# Designing a nanobody against TusC

The target is the sulfurtransferase complex subunit TusC from an unclassified Gilvimarinus.

Target sequence: MSRILCVSRHAPYQTSHANDALDAVLAAGAFDQDIGLLLIDEGVWQLVTQQDAPYVGKKDLSKKLCALALYGIENIFVHEPSLQGRLLTRDSLCLDNVQLLTNKETRQLFDQYEQILSF

Starting nanobody, numbered sequentially: QVQLVESGGGLVQSGDSLRLSCTASGRTSNILFMGWYRQAPGKRRELVADIIGEDIIFYADSVKGRFTISRDNTKDTVYLQMNSLKPEDTAVYYCNALTSTSRRRYWGKGTQVTVSS

The two are predicted to dock like this:
């Protein structure tokens, strides 16, 4: 059974990359595959606590984030220095089941997964 | 396809410095990793240093404090500044890259670094 790490690097709503990553993670979770989601760089903005979202793309992203728990997806990782460089903390995040990782821990994830998909 | 070209290797004495460079060409959009591995005779290829995403940098313990990895603004070229070289650093140094649309790593042909006592 192949372990897949999906790496999501882009801010919400500028491209389809954030939605594509969540679609891949949700699909793998529906088939009970061992999958992780890693948010780095501008991707950390995807988890920032919502303001009311008037746009369709923003609403779709929020729905997919909420669905992660329903599909039993527990391996959600956030690169902590990416948050810190943007003056964000754990309290800034709208999900409470994420794992904040140092640089070393983030690098170690790439050794723990057989496939890496970057969005 | 991506092609990686290393340069900067050579023969030096213990305590010397070298700077390696690796330039990526071809379809280089969205490179996730760029970095350096090395393989000494009779040993397995090992990670030396890499840059992941925007600014996630990792160094192997054996080179930490002596080697510095950096990248230019275009992210098409990565450098390895190797200071305080030791005979144990003797190896072929390989550039490595992974793009966002590929699950395969690309490798350069390697550049020899030899450190004599």
């Amino acid at each position: 059974m192949s372990r897949i790490l999906c790496v999501s690097r882009h801010a919400p709503y500028q491209t389809s990359h954030a939605n594509d990553a969540l679609d891949a993670v949700l699909a793998a979770g529906a088939f009970d595959q061992d999958i992780g989601l890693l948010l780095i760089d501008e991707g950390v903005w995807q988890l920032v606590t919502q303001q009311d979202a008037p746009y369709v793309g923003k609403k779709d992203l929020s729905k997919k984030l909420c669905a992660l728990a329903l599909y039993g997806i527990e391996n959600i990782f956030v690169h902590e220095p990416s948050l810190q460089g943007r003056l964000l903390t754990r309290d800034s995040l709208c999900l409470d089941n994420v794992q904040l990782l140092t640089n070393k821990e983030t690098r170690q994830l790439f050794d723990q997964y057989e496939q890496i998909l970057s969005f | 396809q991506v092609q990686l070209v290393e340069s900067g290797g050579g023969l030096v004495q213990s305590g010397d410095s070298l700077r390696l460079s690796c330039t990526a060409s071809g379809r280089t959009s969205n490179i996730l990793f760029m970095g350096w591995y090395r393989q000494a005779p009779g040993k397995r290829r090992e990670l030396v240093a890499d840059i992941i995403g925007e600014d996630i940098i990792f160094y192997a313990d054996s080179v930490k404090g002596r080697f510095t990895i950096s990248r230019d603004n275009t992210k098409d070229t990565v450098y390895l500044q190797m200071n305080s070289l030791k005979p144990e650093d003797t190896a072929v140094y390989y550039c490595n890259a992974l793009t966002s649309t590929s699950r395969r790593r690309y490798w350069g042909k390697g550049t020899q670094v030899t450190v004599s006592s």

Every structure and effect described here is computed rather than measured.

## CDR2 and its neighbors

If only predicted gains in binding count, does Glu54Gly/Ile56Ser/Ile57Thr qualify? It doesn't; predicted binding is flat, so the starting design remains the template, the best so far. Gly54 gives up a salt bridge to target Arg86 but also ends a like-charge encounter with target Asp41 and Glu42. Ser56 trades packing on target Ile40, His79 and Asn103 for a hydrogen bond to Asn103, while position 57 only grazes that residue. The changes may cancel.

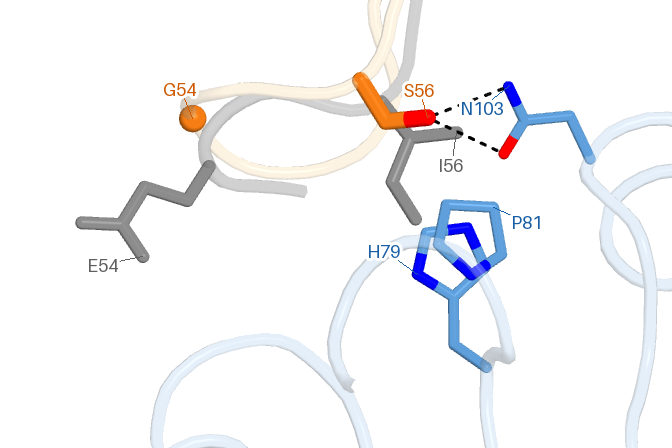
Ile56Ser and Glu54Gly near target His79, Pro81 and Asn103, with the old binder laid onto the new pose (old side chains gray, new orange, target blue). Each close-up shows one of several predicted models, with close polar atoms joined by dashes; the text goes by what most predictions agree on, which may be fewer bonds.

Would Leu32Val/Asp50Ile/Leu98Met outcompete the template? No, it is predicted to lose, and the model cannot place it reliably. In the template, Leu32 rests against target Val7, Arg9 and Phe110, and Leu98 against target Ile116. Asp50 forms a salt bridge with target Arg107, which isoleucine cannot do.

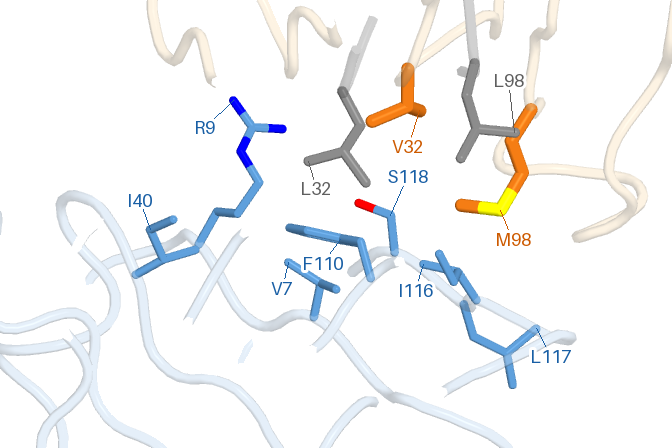
Leu32Val and Leu98Met near target Val7, Arg9, Phe110 and Ile116.

What's the binding outcome of Phe33Trp/Ile52Thr/Phe58Tyr? A predicted reduction, with an uncertain pose. The original side chains cover target Lys104, Arg107 and Phe110. Each replacement adds a polar group, which may suit this nonpolar packing poorly.

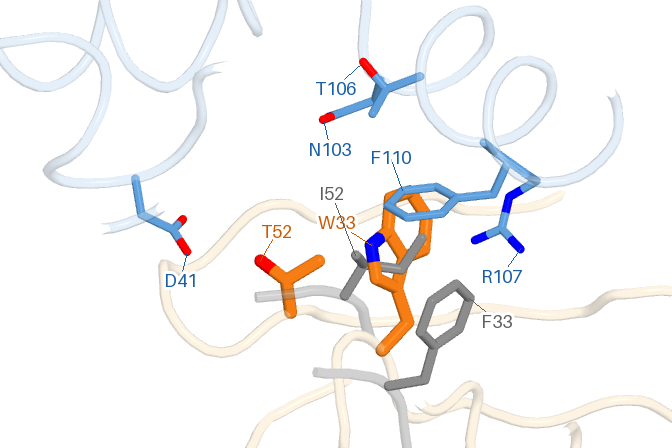
Phe33Trp and Ile52Thr near target Thr106, Arg107 and Phe110.

What's the likely effect of Gly53His/Glu54Asp/Arg103Val? A predicted loss in binding, with no dependable pose. Histidine adds bulk where Gly53 skims target Arg9, Ile40 and Asp41, and the shorter Asp54 might not reach target Arg86. Binder Arg103 has only marginal contacts to lose.

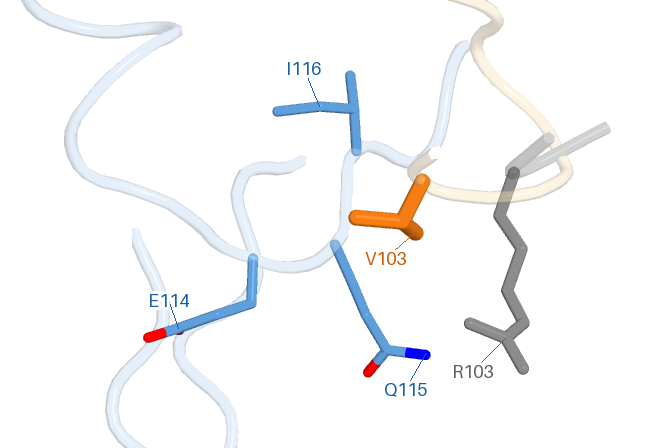
Arg103Val near target Glu114, Gln115 and Ile116.

Does Asp50Phe/Ile52Leu/Ser102Asp qualify as an improvement? It doesn't; predicted binding goes down and the pose is unresolved. Phe50 cannot pair with the charge of target Arg107. Leu52 reshapes a side chain lying on target Arg107 and Phe110, and Asp102 puts a charge where serine brushed target Ile116.

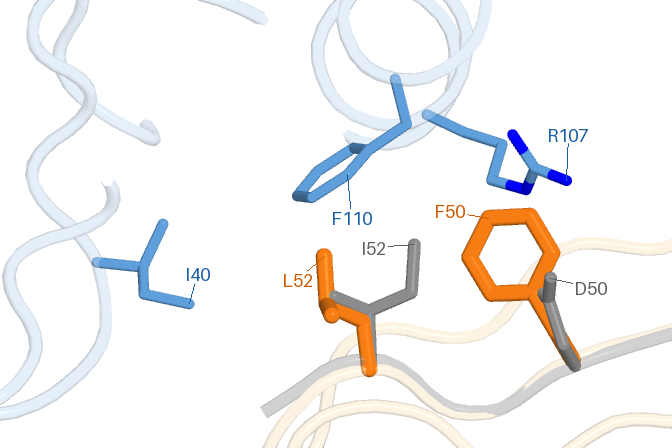
Ile52Leu and Asp50Phe, laid onto the template's pose, near target Ile40, Arg107 and Phe110.

Would Phe33Trp/Asp55Ser/Leu98Thr beat the template? No, it is expected to bind less well, and it finds no convincing pose. Ser55 removes a negative charge near target Asp41, which ought to help. Disturbing the packing of Phe33 on target Phe110, or of Leu98 on target Ile116, may outweigh that.

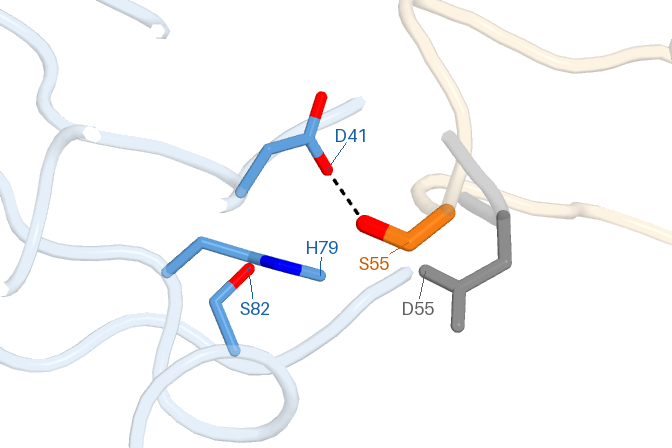
Asp55Ser near target Asp41, His79 and Ser82.

How does Leu32Gly/Glu54Leu/Asp55Thr fare? Predicted binding falls, and the placement is unreliable. Two acids near target Asp41 disappear, but so do Glu54's means of pairing with target Arg86 and the leucine covering target Val7, Arg9 and Phe110.

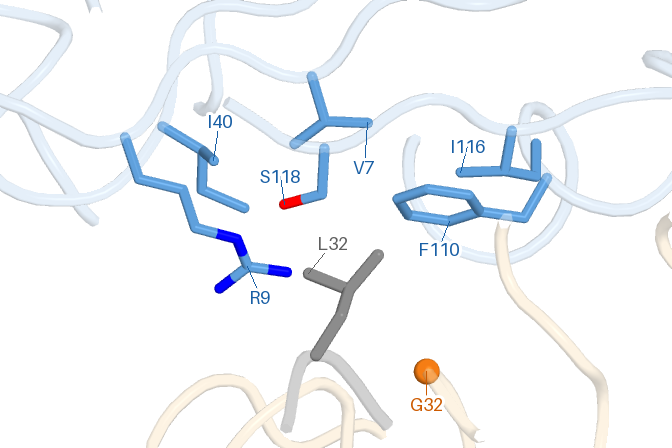
Leu32Gly near target Val7, Arg9 and Phe110.

## The target's strands and the Arg107 helix

What's the likely effect of Ile52Phe/Ile56Leu/Thr101Phe? A large predicted gain, and this variant becomes the template. Phe52 keeps target Phe110 and reaches target Val7, Arg9 and Ile40. Leu56 retains isoleucine's partners and adds target Thr106. In CDR3, where Thr101 had no steady contact, Phe101 lies against target Leu117 and makes a backbone-to-backbone hydrogen bond with target Ile116. Broader nonpolar coverage is a plausible reason, though no single mutation can take the credit.

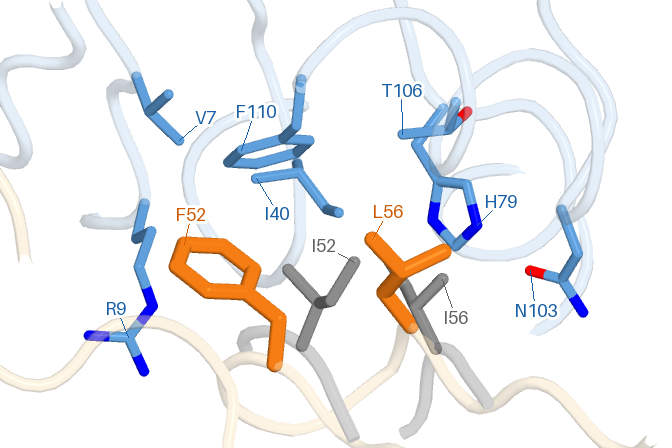
Ile56Leu and Ile52Phe among target Val7, Arg9, Ile40, His79, Thr106 and Phe110.

Does Leu32Tyr/Asp50Gly/Leu56Phe make the cut? It doesn't; predicted binding drops sharply, leaving no trustworthy pose. Gly50 removes the salt bridge to target Arg107. The two rings may also be too bulky where Leu32 meets target Ile116 and Leu56 sits among target Ile40, His79, Asn103 and Thr106.

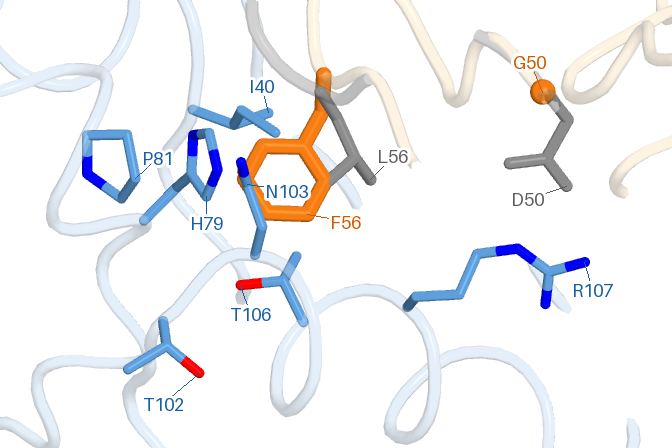
Leu56Phe and Asp50Gly, laid onto the template's pose, near target Ile40, His79, Asn103 and Arg107.

Would Gly53Gln/Asp55Met/Phe101Thr outcompete the template? No, it is predicted to lose heavily, and its pose is uncertain. In this template, Asp55 hydrogen-bonds to target Ser82 and forms a salt bridge with target Arg86, roles methionine cannot fill. The variant also fills the space at Gly53 and removes the ring from target Leu117.

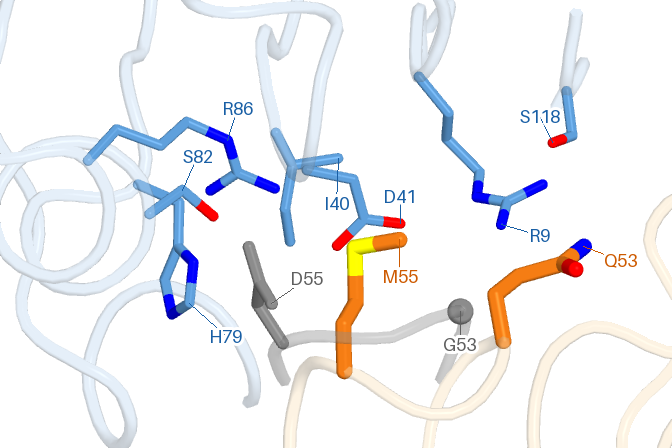
Asp55Met and Gly53Gln, laid onto the template's pose, near target Arg9, Asp41, Ser82 and Arg86.

What's the binding outcome of Gly53Ser/Leu56Ile/Arg103Asn? A large predicted reduction, without a reliable pose. Binder Arg103 now pairs with target Asp111 and hydrogen-bonds to the backbone of target Tyr113, and asparagine is shorter and uncharged. Ile56 may forfeit the reach to target Thr106, while even serine could crowd position 53.

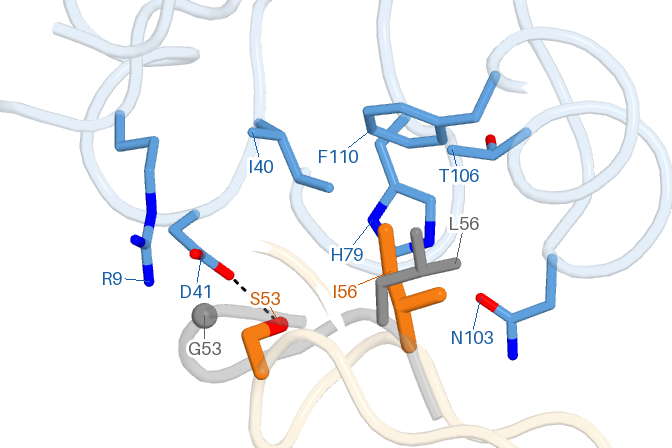
Leu56Ile and Gly53Ser near target Arg9, Ile40, Asp41, His79 and Thr106.

What should we expect from Leu32Phe/Phe33Tyr/Asp50Val? A steep fall in predicted binding, with no settled pose. Valine cannot keep the salt bridge to target Arg107. Both CDR1 side chains also grow, at position 32 against target Ile116 and at 33 against target Arg107 and Phe110.

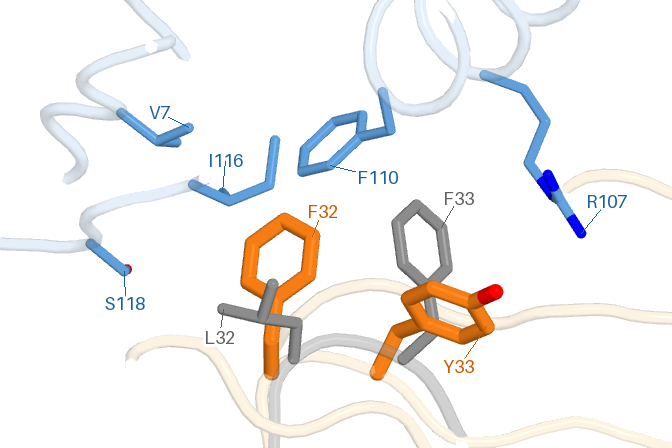
Leu32Phe and Phe33Tyr, laid onto the template's pose, near target Arg107, Phe110 and Ile116.

## CDR1 and CDR3 around target Phe110

Does Leu32Gly/Arg103Gly/Arg105Met count as a gain? It doesn't; predicted binding is far lower. None of the new residues holds a steady contact. Position 32 lets go of target Ile116, and position 103 loses target Asp111, Tyr113, Glu114 and Ile116. Removing binder Arg105's charge from beside target Arg107 apparently cannot compensate.

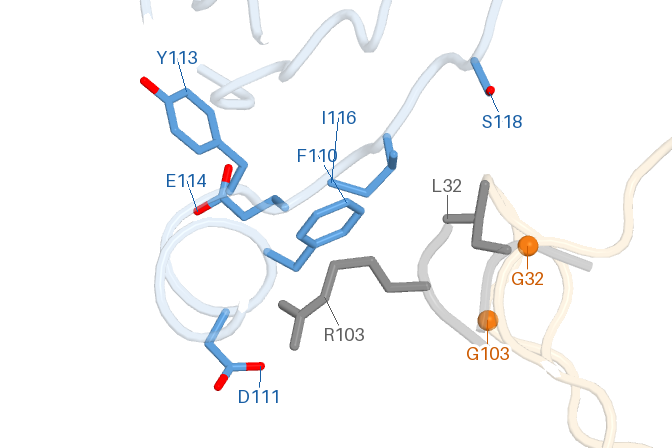
Arg103Gly and Leu32Gly near target Asp111, Tyr113, Glu114 and Ile116.

Would Phe33Leu/Ile57Lys/Arg104Pro outcompete the template? Yes, it is predicted to, and it becomes the new template. Leu33 keeps both target Arg107 and Phe110, so a ring seems unnecessary there. Lys57 loses a backbone hydrogen bond to target Asn103, and position 104 has no steady contact before or after. Elsewhere, binder Tyr37 gains a hydrogen bond to target Arg107 while binder Arg103 loses its salt bridge. These mixed changes don't clearly explain the gain.

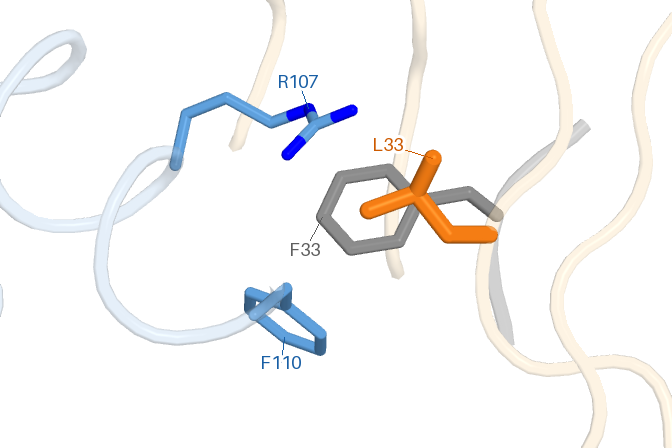
Phe33Leu beside target Arg107 and Phe110.

Where does Leu33Phe/Asp50Thr/Lys57Gln leave binding? Much weaker in the prediction, with the pose in doubt. Phe33 is already known to fit against target Arg107 and Phe110 in earlier templates, and Lys57 only grazes the target. That makes the loss of Asp50's salt bridge to target Arg107 the leading suspect.

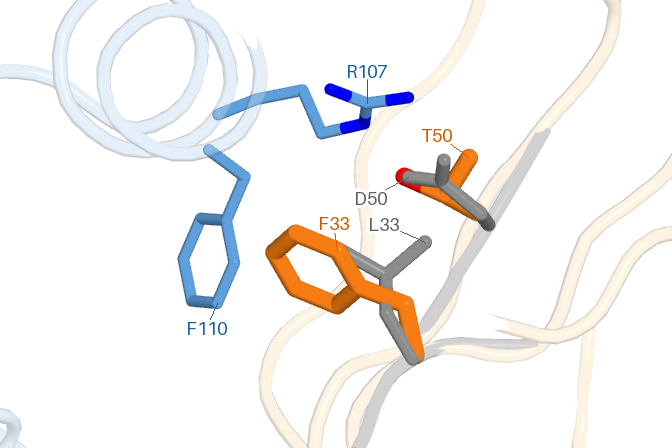
Leu33Phe and Asp50Thr, laid onto the template's pose, near target Arg107 and Phe110.

## CDR2 between the Asp41 loop and the helices

What's the likely effect of Leu56Ser/Ser100Asn/Phe101Tyr? A large predicted loss, with a shifted pose. Ser56 only skims target His79 and Asn103 and loses Thr106. Tyr101 loosens from target Leu117, and binder Phe52 leaves target Val7 and Arg9, although Asn100 picks up target Ser118. Ser56 was tolerated in the first variant, so its cost may depend on its neighbors.

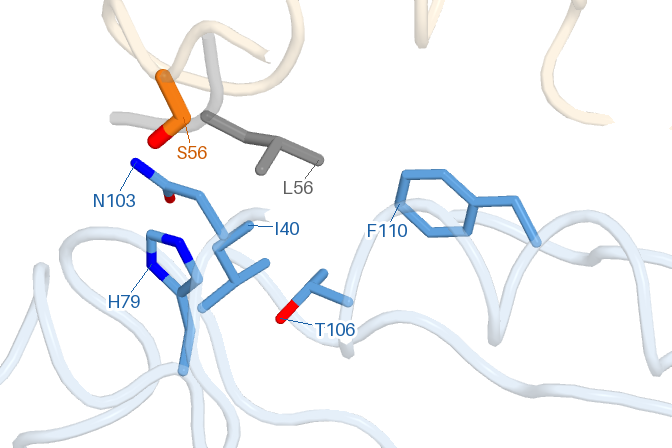
Leu56Ser near target Ile40, His79, Asn103 and Thr106.

Does Leu33Asn/Gly53Asp/Asp55Ser qualify as an improvement? It doesn't; predicted binding plunges and no pose is convincing. Asn33 puts a polar group by target Phe110, Asp53 brings an acid close to target Asp41, and Ser55 cannot form the salt bridge to target Arg86.

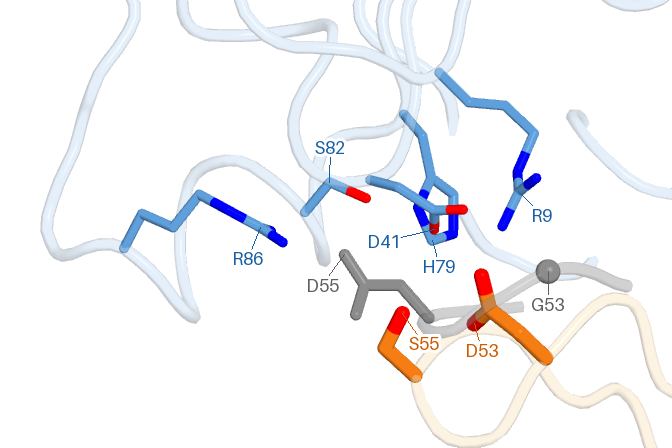
Asp55Ser and Gly53Asp, laid onto the template's pose, near target Arg9, Asp41, Ser82 and Arg86.

Would Ser29Phe/Phe58Leu/Leu98Ala beat the template? Yes, it is expected to bind better, and it takes over as the template. Leu58 keeps target Arg107 and swaps target Lys104 for Asn103, while binder Lys57 gains a backbone hydrogen bond to that asparagine. Neither Phe29 nor Ala98 makes steady contact. Binder Phe101 now settles onto target Arg107 and Phe110, perhaps using room freed by the smaller Ala98.

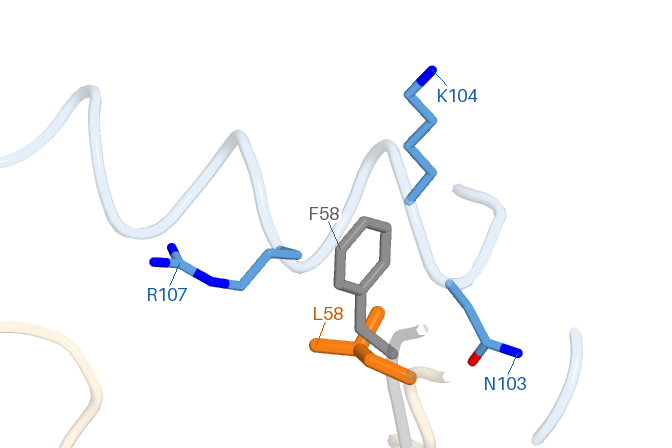
Phe58Leu beside target Asn103, Lys104 and Arg107.

What's the binding outcome of Leu32Thr/Phe52Val/Gly53Tyr? A large predicted reduction. Tyr53 does find room, contacting target Val7, Arg9 and Phe110 and hydrogen-bonding to target Ser118. But Val52 moves from target Phe110 to Arg107, binder Phe101 loses that arginine, and Thr32 makes no steady contact. The new ring apparently cannot make up for these changes.

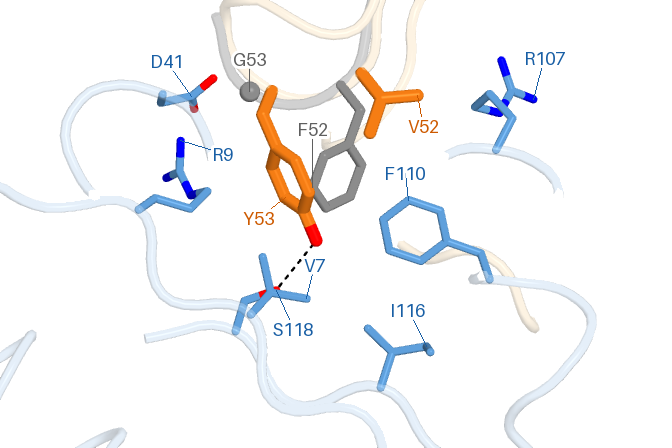
Gly53Tyr and Phe52Val near target Val7, Arg9, Arg107, Phe110 and Ser118.

## The whole interface

The best design combines Ile52Phe/Ile56Leu/Thr101Phe, Phe33Leu/Ile57Lys/Arg104Pro and Ser29Phe/Phe58Leu/Leu98Ala. It has a confidently modelled interface and is predicted to bind far better than the start.

Final nanobody: QVQLVESGGGLVQSGDSLRLSCTASGRTFNILLMGWYRQAPGKRRELVADIFGEDLKLYADSVKGRFTISRDNTKDTVYLQMNSLKPEDTAVYYCNAATSFSRPRYWGKGTQVTVSS

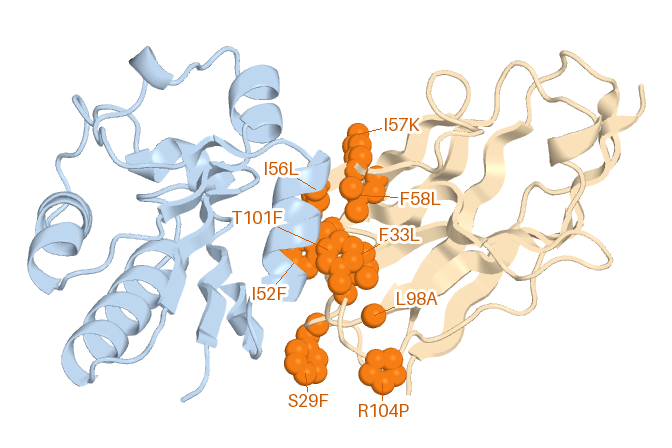
The final complex, with the target pale blue, the binder pale orange and side chains that differ from the start as orange spheres.

Because the mutations come in groups, preferences at single positions are inferences. The predictions favor nonpolar cover for the target helix running from Asn103 to Phe110. Binder Phe52 and Phe101 meet target Phe110, and Phe101 and Leu58 lie along target Arg107. Binder Leu56 fits among target Ile40, His79, Asn103 and Thr106, while Lys57 bonds to that asparagine through the backbone.

Beside this patch, they favor an acid at binder position 55, which engages target Ser82 and Arg86 despite the nearby Asp41. Binder Glu54 and Asp55 both form backbone hydrogen bonds with that target aspartate.

The predictions also favor keeping binder Leu32, Asp50 and Gly53. Every variant that replaces one of them scores worse, although none is a main contact in the final model. They disfavor smaller side chains at binder position 52, tryptophan or tyrosine at 33, threonine or tyrosine at 101, and giving up either Leu56 or the charge on Asp55 once those contacts have formed.